# Designing an antibody against Buchnera CyaY

The target is CyaY from Buchnera aphidicola, a frataxin-family protein associated with iron-sulfur cluster assembly. The site spans the face of its beta sheet, the adjoining loops and the N-terminal helix.

Target sequence: MHDIMFHKKIKKTLSTIEEVLNNNNKNIDFDYLLLDNMLEITFSNNKKIILTSQIFLKQLWIATSNQGYHLLYKKRTWICIRSKKTIKKILKKEFFIQTNYLFKLNLLNNI

The binder is an antibody Fv, numbered sequentially along each chain rather than by an antibody scheme.

Starting design: VH: QVQLQQSGSELVRPGASVKLSCKASGYTYTSDILHWVKQRPGQGLEWIGTIFSFFGLIYYDEKFKNKATLTVDTSSSTAFMQLSSLTSEDSAVYFCTRPFRKRRSKVARIYWGQGTLVTVSA VL: QAVVTQESALTTSPGETVTLTCRSSTGAVGEYYSVNWVQEKPDHFFTGLIGDTTTRYPGVPARFSGSLIGHKAALTITGAQTEDESVYFCALVLSSRKVFGGGTKLTVL

In silico complex, binder last:
């Protein structure tokens, strides 16, 4: 994947996650900051999820209180190198851990 | 008010090390992200690196990865930068800068510390 | 490594529109970078103006705008004021890396 395509994919991925957060925030107490191609999510218990990118490696990185994930874009989605889990599966689990709420993540089907 | 308070000026010898601090105060909701920036007279600005304090993730510019070490003490809301093996090229003003966002605001403000002057002199 | 180039100095007058530019040695700015603009006033007082190429930070006057013009990023001041006399830096952001330009001294006479 060329640098420009990777940059565009990261921007679309992070903006899509922002939209997911906006669509699920009515009854759930969290905040987020999307800045400089980085997305920081802070939950009411002060636990965080941070999404960043590594353009040299063409990877999306997700840091959570439980573990870190390094993802490659394959088969029209982000897939963790070690666990083989998709970004959608990862975020569903991690959001549930912090909020006890199952987020609607269907927007991530279009990244 | 949110403030970034940096440690005082340093006068140090070549070959020594120095540890600079940057303390955040104000609201309890701050971004985890903090940047360090160097300014030499007439040279403009250079990004040194970024630290994500919650996870200890650190990104360095290539020029600084063997010069600077970024750390944080979360209990005191204080970030540190150690500069090692000092030379005259390290004489500069060093800044910390950090986004801050109020709870439930979608937009951050960008705060800069006042700077720390480091002078490396034989 | 990318070299980021800005005009070294520009002069304008109160009420005039002035545009500062930011160019990368590695190609068109809009294809590779998100762009930040920062103002430095005397005694090292830095203020963030623009993030993500076009987004004005809260409290930044509406006369400041960020855009892309051709292969460059641009900061436009529409109706310059004497207090806008400052040094302006752009930073090009790729992934988590930043590269600053050399700064533009803006004089308002």
């Amino acid at each position: 994947m060329h640098d420009i395509m990777f940059h565009k994919k990261i921007k679309k991925t992070l903006s899509t996650i922002e939209e997911v957060l906006n669509n699920n925030n009515k009854n759930i107490d969290f905040d987020y900051l999307l800045l400089d191609n980085m997305l920081e999510i802070t939950f009411s218990n002060n636990k965080k999820i941070i999404l960043t990118s590594q353009i040299f490696l063409k990877q999306l990185w997700i840091a959570t209180s439980n573990q870190g994930y390094h993802l490659l874009y394959k088969k029209r989605t982000w897939i963790c190198i070690r666990s083989k889990k998709t970004i959608k599966k990862i975020l569903k689990k991690e959001f549930f851990i912090q909020t006890n709420y199952l987020f609607k993540l269907n927007l991530l089907n279009n990244i | 008010q949110v403030q970034l308070q940096q440690s005082g000026s340093e006068l140090v010898r070549p070959g020594a090390s120095v540890k600079l601090s940057c303390k955040a105060s104000g609201y309890t909701y701050t971004s985890d992200i903090l940047h360090w920036v160097k300014q030499r007279p007439g040279q403009g600005l250079e990004w040194i690196g970024t630290i994500f304090s919650f996870f200890g993730l650190i990104y360095y510019d290539e020029k600084f990865k063997n010069k600077a070490t970024l750390t944080v003490d979360t209990s005191s809301s204080t970030a540190f930068m150690q500069l090692s093996s000092l030379t005259s090229e390290d004489s500069a003003v060093y800044f910390c800068t950090r986004p801050f966002r109020k709870r439930r605001s979608k937009v951050a403000r960008i705060y800069w510390g006042q700077g720390t002057l480091v002078t490396v002199s034989a | 490594q990318a070299v980021v180039t800005q005009e070294s100095a520009l002069t304008t007058s109160p009420g005039e529109t002035v545009t500062l530019t930011c160019r990368s040695s590695t190609g068109a700015v809009g294809e590779y970078y998100s762009v930040n603009w920062v103002q430095e006033k005397p005694d090292h007082f830095f203020t963030g103006l623009i993030g993500d190429t076009t987004t004005r930070y809260p409290g930044v006057p509406a006369r400041f705008s960020g855009s892309l013009i051709g292969h460059k990023a641009a900061l436009t001041i529409t109706g310059a004021q004497t207090e806008d006399e400052s040094v302006y830096f752009c930073a090009l952001v790729l992934s988590s890396r930043k590269v600053f330009g050399g700064g533009t001294k803006l004089t308002v006479l």

Every structure and outcome here is computed, and none has been verified by measurement. Each candidate is built from the best design so far and compared with it.

## 1. Light-chain S96G

Q: Light-chain Ser96, in CDR-L3, only grazes target Ser53. Assume S96G is introduced. Is binding predicted to drop?

A: Yes, it is predicted to drop, so serine stays. Gly96 makes no lasting contact, and the salt bridge from light-chain Lys98 to target Asp36 disappears, as does the hydrogen bond from heavy-chain Tyr59 to target Thr52. Glycine's flexibility may unsettle the loop and its neighbours.

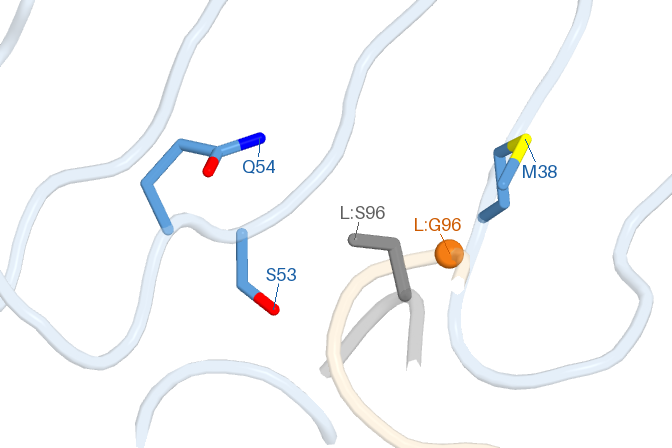
Light-chain S96G near target Met38, Ser53 and Gln54, with the old side chain gray, the new one orange and target residues blue. In every panel, a dashed line is a polar contact in that particular model; the text goes by what most predictions agree on, which may be fewer bonds.

## 2. Heavy-chain R103Y

Q: Heavy-chain Arg103, in CDR-H3, forms a salt bridge with target Asp29. Is R103Y predicted to be affinity-enhancing, affinity-reducing or neutral?

A: About neutral in the model, and arginine is retained. Tyr103 hydrogen-bonds to Asp29 and lies against target Asp29 and Asp31, which plausibly makes up for the lost charge pairing.

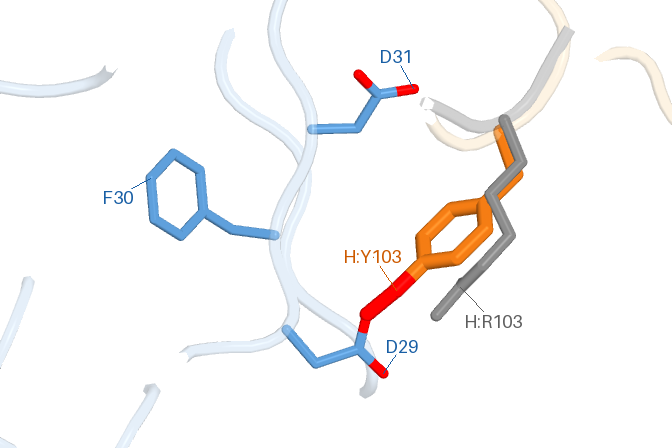
Heavy-chain R103Y with target Asp29, Phe30 and Asp31.

## 3. Heavy-chain L57D

Q: Heavy-chain Leu57, in CDR-H2, brushes target Ala63. How would L57D change the modelled interaction?

A: It is predicted to weaken it greatly, and leucine stays. No reliable pose emerges, so the new contacts are unknown. A carboxylate may be costly beside the nonpolar surface of target Ala63 and Trp61.

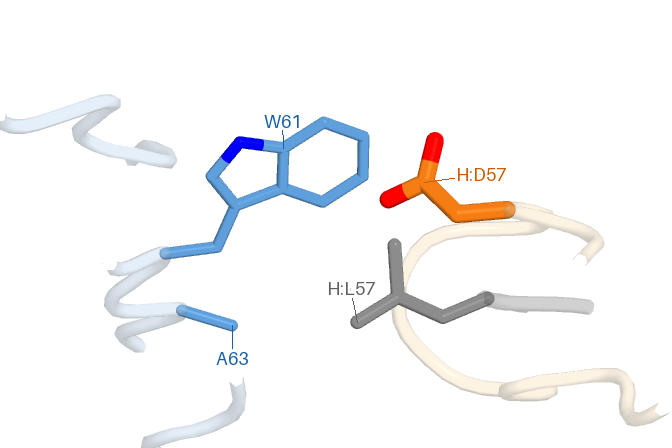
Heavy-chain L57D with target Trp61 and Ala63.

## 4. Heavy-chain S105G

Q: Heavy-chain Ser105, in CDR-H3, has no persistent contact with the target. Is the S105G variant predicted to be a stronger binder?

A: No, it is predicted to be weaker and is set aside. The Gly105 backbone hydrogen-bonds to target Tyr32, but the pose shifts, and heavy-chain Asp32 loses its backbone hydrogen bond to target Glu40. Serine may help shape the loop without gripping the target itself.

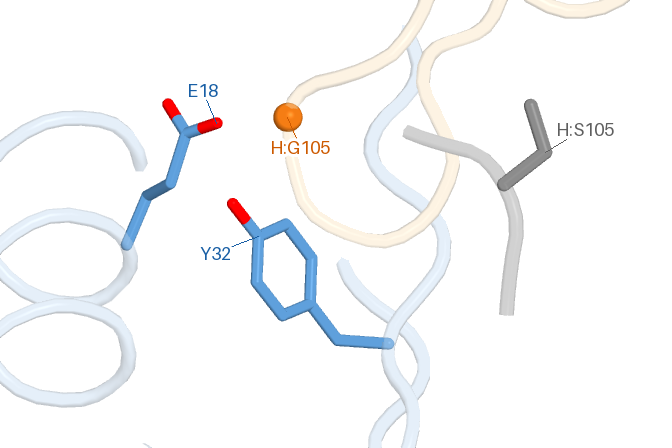
Heavy-chain S105G with target Glu18 and Tyr32, the old binder laid onto the new pose.

## 5. Heavy-chain R101K

Q: Heavy-chain Arg101, in CDR-H3, rests on target Asp31, Tyr32 and Leu33, forming a salt bridge with Asp31 and a hydrogen bond to the Tyr32 backbone. Does R101K reduce the predicted affinity?

A: No, it raises the predicted affinity, and this becomes the best design so far. Lys101 keeps only the salt bridge. The contacts do not explain the gain, though they suggest that the charge pairing matters more than arginine's other interactions.

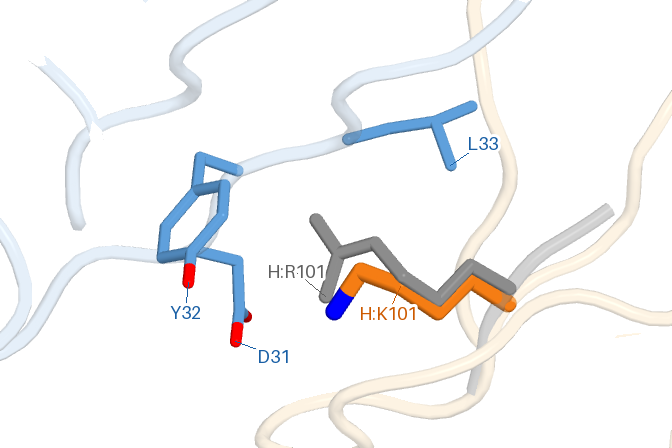
Heavy-chain R101K with target Asp31, Tyr32 and Leu33.

## 6. Light-chain S96F

Q: Light-chain Ser96 now sits at the fringe of target Met38, Thr52 and Ser53. Suppose S96F is introduced. Is binding predicted to drop?

A: No, it is predicted to stay roughly level, and serine remains. Phe96 only skims target Met38 and Gln54, while hydrogen bonds elsewhere are traded. Since phenylalanine is tolerated, glycine's earlier cost more likely reflects flexibility than a missing hydroxyl.

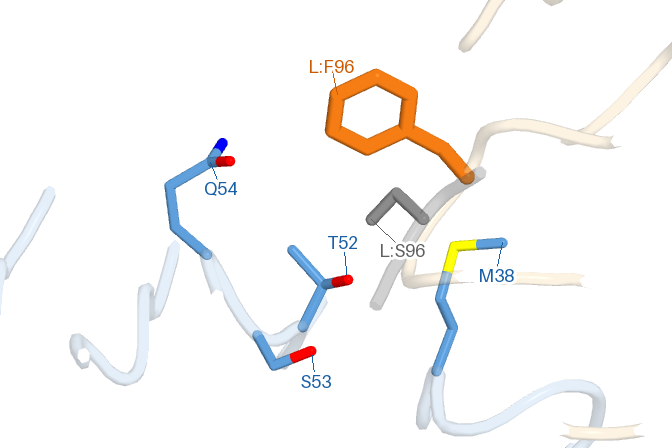
Light-chain S96F with target Met38, Thr52, Ser53 and Gln54.

## 7. Heavy-chain D32L/S105T

Q: Heavy-chain Asp32, in CDR-H1, leans on target Lys48 and hydrogen-bonds through its backbone to target Glu40, bringing like charges close. Heavy-chain Ser105 grazes target Asp31. Does the model class D32L/S105T as affinity-enhancing, affinity-reducing or neutral?

A: Strongly affinity-reducing by prediction, so both substitutions are dropped. There is no trustworthy pose to inspect. Leucine may fit poorly beside charged Glu40, or branched threonine may distort CDR-H3, but the two effects cannot be separated.

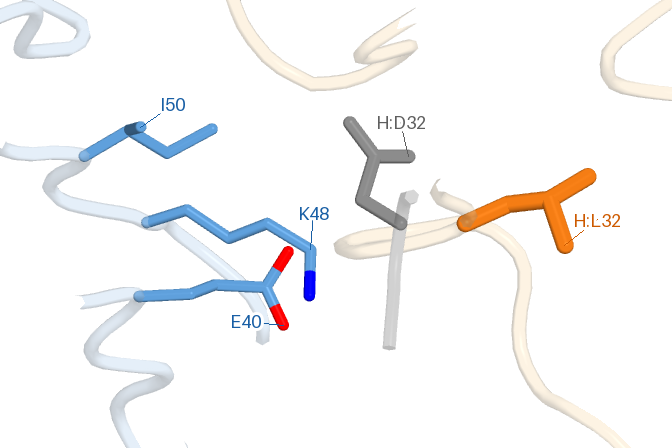
Heavy-chain D32L with target Glu40, Lys48 and Ile50, the variant laid onto the earlier design's pose.

## 8. Heavy-chain K102E and light-chain R97Y

Q: Heavy-chain Lys102, in CDR-H3, has no stable target contact, and light-chain Arg97, in CDR-L3, just reaches target Phe56. How would K102E/R97Y change the modelled interaction?

A: It is predicted to strengthen it, and both substitutions are carried forward. Tyr97 hydrogen-bonds to target Gln54 and nestles against Gln54, Ile55 and Phe56, while heavy-chain Leu57 now meets target Trp61. Glu102 still has no steady partner. An aromatic ring with a polar tip seems suited to this partly nonpolar patch, although neither substitution is tested alone.

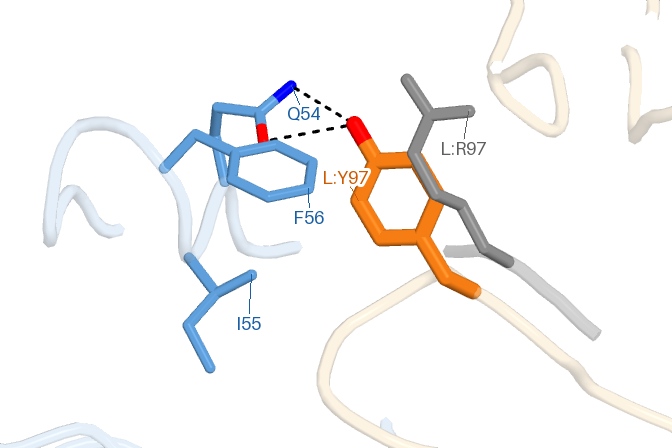
Light-chain R97Y with target Gln54, Ile55 and Phe56.

## 9. Heavy-chain F55M/K101H/R103Q

Q: Heavy-chain Phe55, in CDR-H2, covers target Lys48, Ile50, Ala63 and Thr64. Heavy-chain Lys101 and Arg103 form salt bridges with target Asp31 and Asp29, respectively. Is F55M/K101H/R103Q predicted to be a stronger binder?

A: No, it is predicted to be far weaker and is discarded. Met55 reaches only Ile50 and Ala63. His101 rests on target Asp31 and Leu33, Gln103 hardly engages the aspartates, and both salt bridges are gone. Reduced packing and lost charge pairing could each contribute.

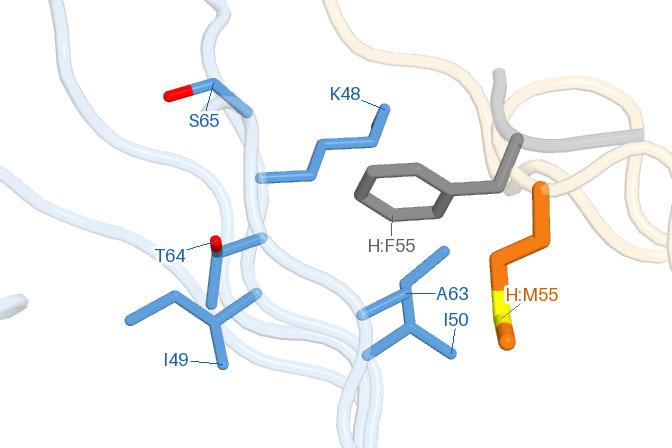
Heavy-chain F55M with target Lys48, Ile49, Ile50, Ala63, Thr64 and Ser65.

## 10. Heavy-chain D32S and light-chain Y32L/S34T

Q: Heavy-chain Asp32 still sits by target Glu40 and Lys48. In CDR-L1, light-chain Tyr32 touches target Ile4 and hydrogen-bonds through its backbone to His7, while light-chain Ser34 hydrogen-bonds to target Lys11 and Asn37. Does D32S/Y32L/S34T reduce the predicted affinity?

A: No, predicted affinity rises, and all three enter the best design so far. Heavy-chain Ser32 keeps the backbone bond to Glu40 and adds a side-chain hydrogen bond. Light-chain Leu32 keeps the His7 bond and lies against target Asp3 and Ile4, while Thr34 gives up serine's hydrogen bonds. Replacing repulsion with a hydrogen bond at Glu40 is a plausible benefit, but the credit belongs to the set.

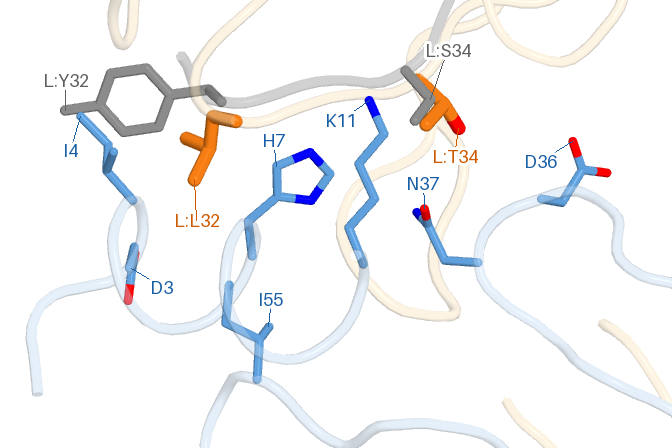
Light-chain Y32L/S34T with target Asp3, Ile4, His7, Lys11, Asp36, Asn37 and Ile55.

## 11. Light-chain T34Y/V93H/Y97L

Q: Light-chain Thr34 skims target His7, Asp36 and Asn37, and light-chain Val93, in CDR-L3, rests on Asp36. Light-chain Tyr97 hydrogen-bonds to target Gln54 and contacts Phe56. Assume T34Y/V93H/Y97L is introduced. Is binding predicted to drop?

A: Yes, it is predicted to drop sharply, and none is kept. Tyr34 presses against target His7, Lys11, Asp36 and Asn37, His93 stays on Asp36, and Leu97 retains only Phe56. Light-chain Ser95 also loses its backbone bond to Asn37. Crowding around Asp36 and Asn37, the lost Gln54 bond, or both may be responsible.

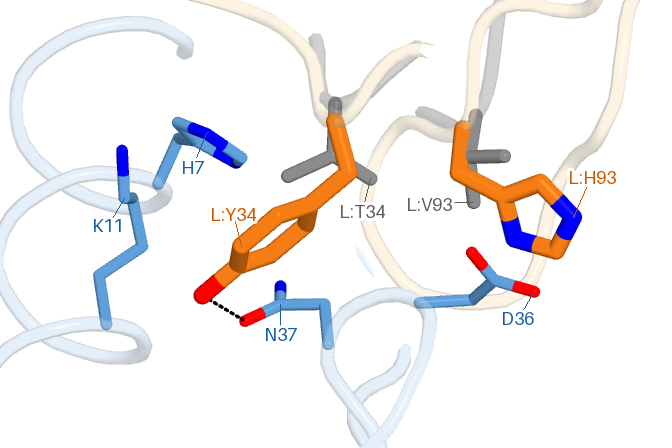
Light-chain T34Y/V93H with target His7, Lys11, Asp36 and Asn37.

## 12. Heavy-chain Y29Q/Y59D

Q: Heavy-chain Tyr29, in CDR-H1, brushes target Thr42 and Asn46. Heavy-chain Tyr59, in CDR-H2, lies on target Thr52 and Trp61 and hydrogen-bonds to Thr52 and the Ser53 backbone. Is Y29Q/Y59D predicted to be affinity-enhancing, affinity-reducing or neutral?

A: Markedly affinity-reducing in the model, so both tyrosines stay. Gln29 remains peripheral, and Asp59 exchanges all of tyrosine's contacts for a hydrogen bond to target Gln54. Losing the ring at position 59 looks the likelier cause, though it is not isolated.

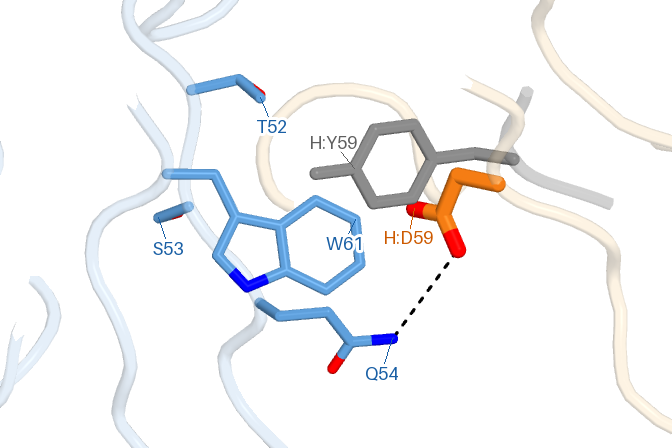
Heavy-chain Y59D with target Thr52, Ser53, Gln54 and Trp61.

## 13. Heavy-chain Y29S/T30G and light-chain S95D

Q: Heavy-chain Tyr29 lightly touches target Thr42 and Asn46, and the heavy-chain Thr30 backbone hydrogen-bonds to target Lys48. Light-chain Ser95, in CDR-L3, hydrogen-bonds with target Asn37, Ser53 and Ile55. How would Y29S/T30G/S95D change the modelled interaction?

A: It is predicted to weaken it severely, and the set is dropped. Ser29 grazes Thr42 and Gly30 keeps the Lys48 bond. Asp95 loses the bonds to Asn37 and the Ser53 backbone, and heavy-chain Tyr59 lets go of target Thr52 and Ser53. Aspartate may disturb this close network, though a looser CDR-H1 could also matter.

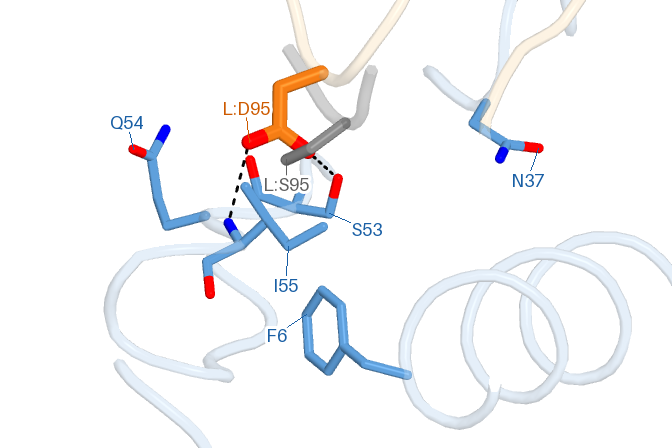
Light-chain S95D with target Phe6, Asn37, Ser53, Gln54 and Ile55.

## 14. Heavy-chain F55I and light-chain S95R/S96R

Q: Heavy-chain Phe55 spans target Lys48, Ile50, Ala63 and Thr64. Light-chain Ser95 bonds with target Asn37, Ser53 and Ile55, and light-chain Ser96 with the Ser53 backbone. Is F55I/S95R/S96R predicted to be a stronger binder?

A: No, it is predicted to be much weaker and is not kept. Heavy-chain Ile55 touches only Ile50. Arg95 rests on target Ile55 without serine's hydrogen bonds, and Arg96 bonds to target Thr52 instead. Heavy-chain Phe52 and Leu57 also lose contacts with the sheet. The arginines may be too bulky here, and isoleucine too small to replace the ring.

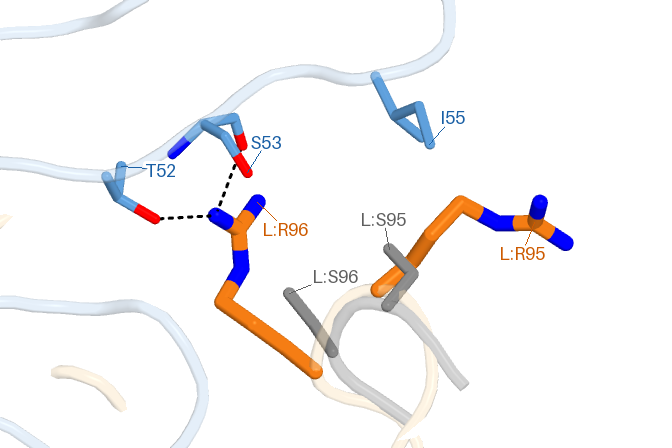
Light-chain S95R/S96R with target Thr52, Ser53 and Ile55, the old binder laid onto the new pose.

## What this target wants from a binder

The best design overall is candidate 10, carrying heavy-chain D32S/R101K/K102E and light-chain Y32L/S34T/R97Y. It is predicted to bind far better than the starting design, with a confidently modelled interface.

Final design: VH: QVQLQQSGSELVRPGASVKLSCKASGYTYTSSILHWVKQRPGQGLEWIGTIFSFFGLIYYDEKFKNKATLTVDTSSSTAFMQLSSLTSEDSAVYFCTRPFKERRSKVARIYWGQGTLVTVSA VL: QAVVTQESALTTSPGETVTLTCRSSTGAVGELYTVNWVQEKPDHFFTGLIGDTTTRYPGVPARFSGSLIGHKAALTITGAQTEDESVYFCALVLSSYKVFGGGTKLTVL

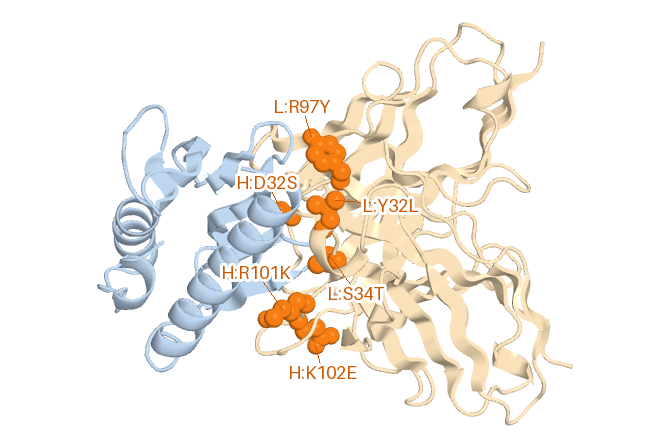
The whole final complex, with the target pale blue, the binder pale orange and side chains that differ from the start as orange spheres.

The predictions favor aromatic and nonpolar side chains across the sheet. Heavy-chain Phe52, Phe55, Leu57 and Tyr59 cover the patch around target Met38, Ile50, Thr52, Trp61 and Ala63, and light-chain Tyr97 extends that coverage to Gln54 and Phe56.

Acidic target residues favor positive or hydrogen-bonding partners: heavy-chain Lys101 for Asp31, heavy-chain Arg103 (or tyrosine) for Asp29, light-chain Lys98 for Asp36 and a small hydroxyl at heavy-chain 32 for Glu40. Compact light-chain Ser95 bonds with target Asn37, Ser53 and Ile55, while light-chain Glu31 and Leu32 hold the helix.

The predictions disfavor aspartate at heavy-chain 57 and glycine at heavy-chain 105 or light-chain 96, even where the original residue hardly meets the target. Less certainly, because these changes come only in combinations, they argue against removing the rings at heavy-chain 55 and 59 or light-chain 97, losing both CDR-H3 salt bridges, and putting larger, charged residues at light-chain 95.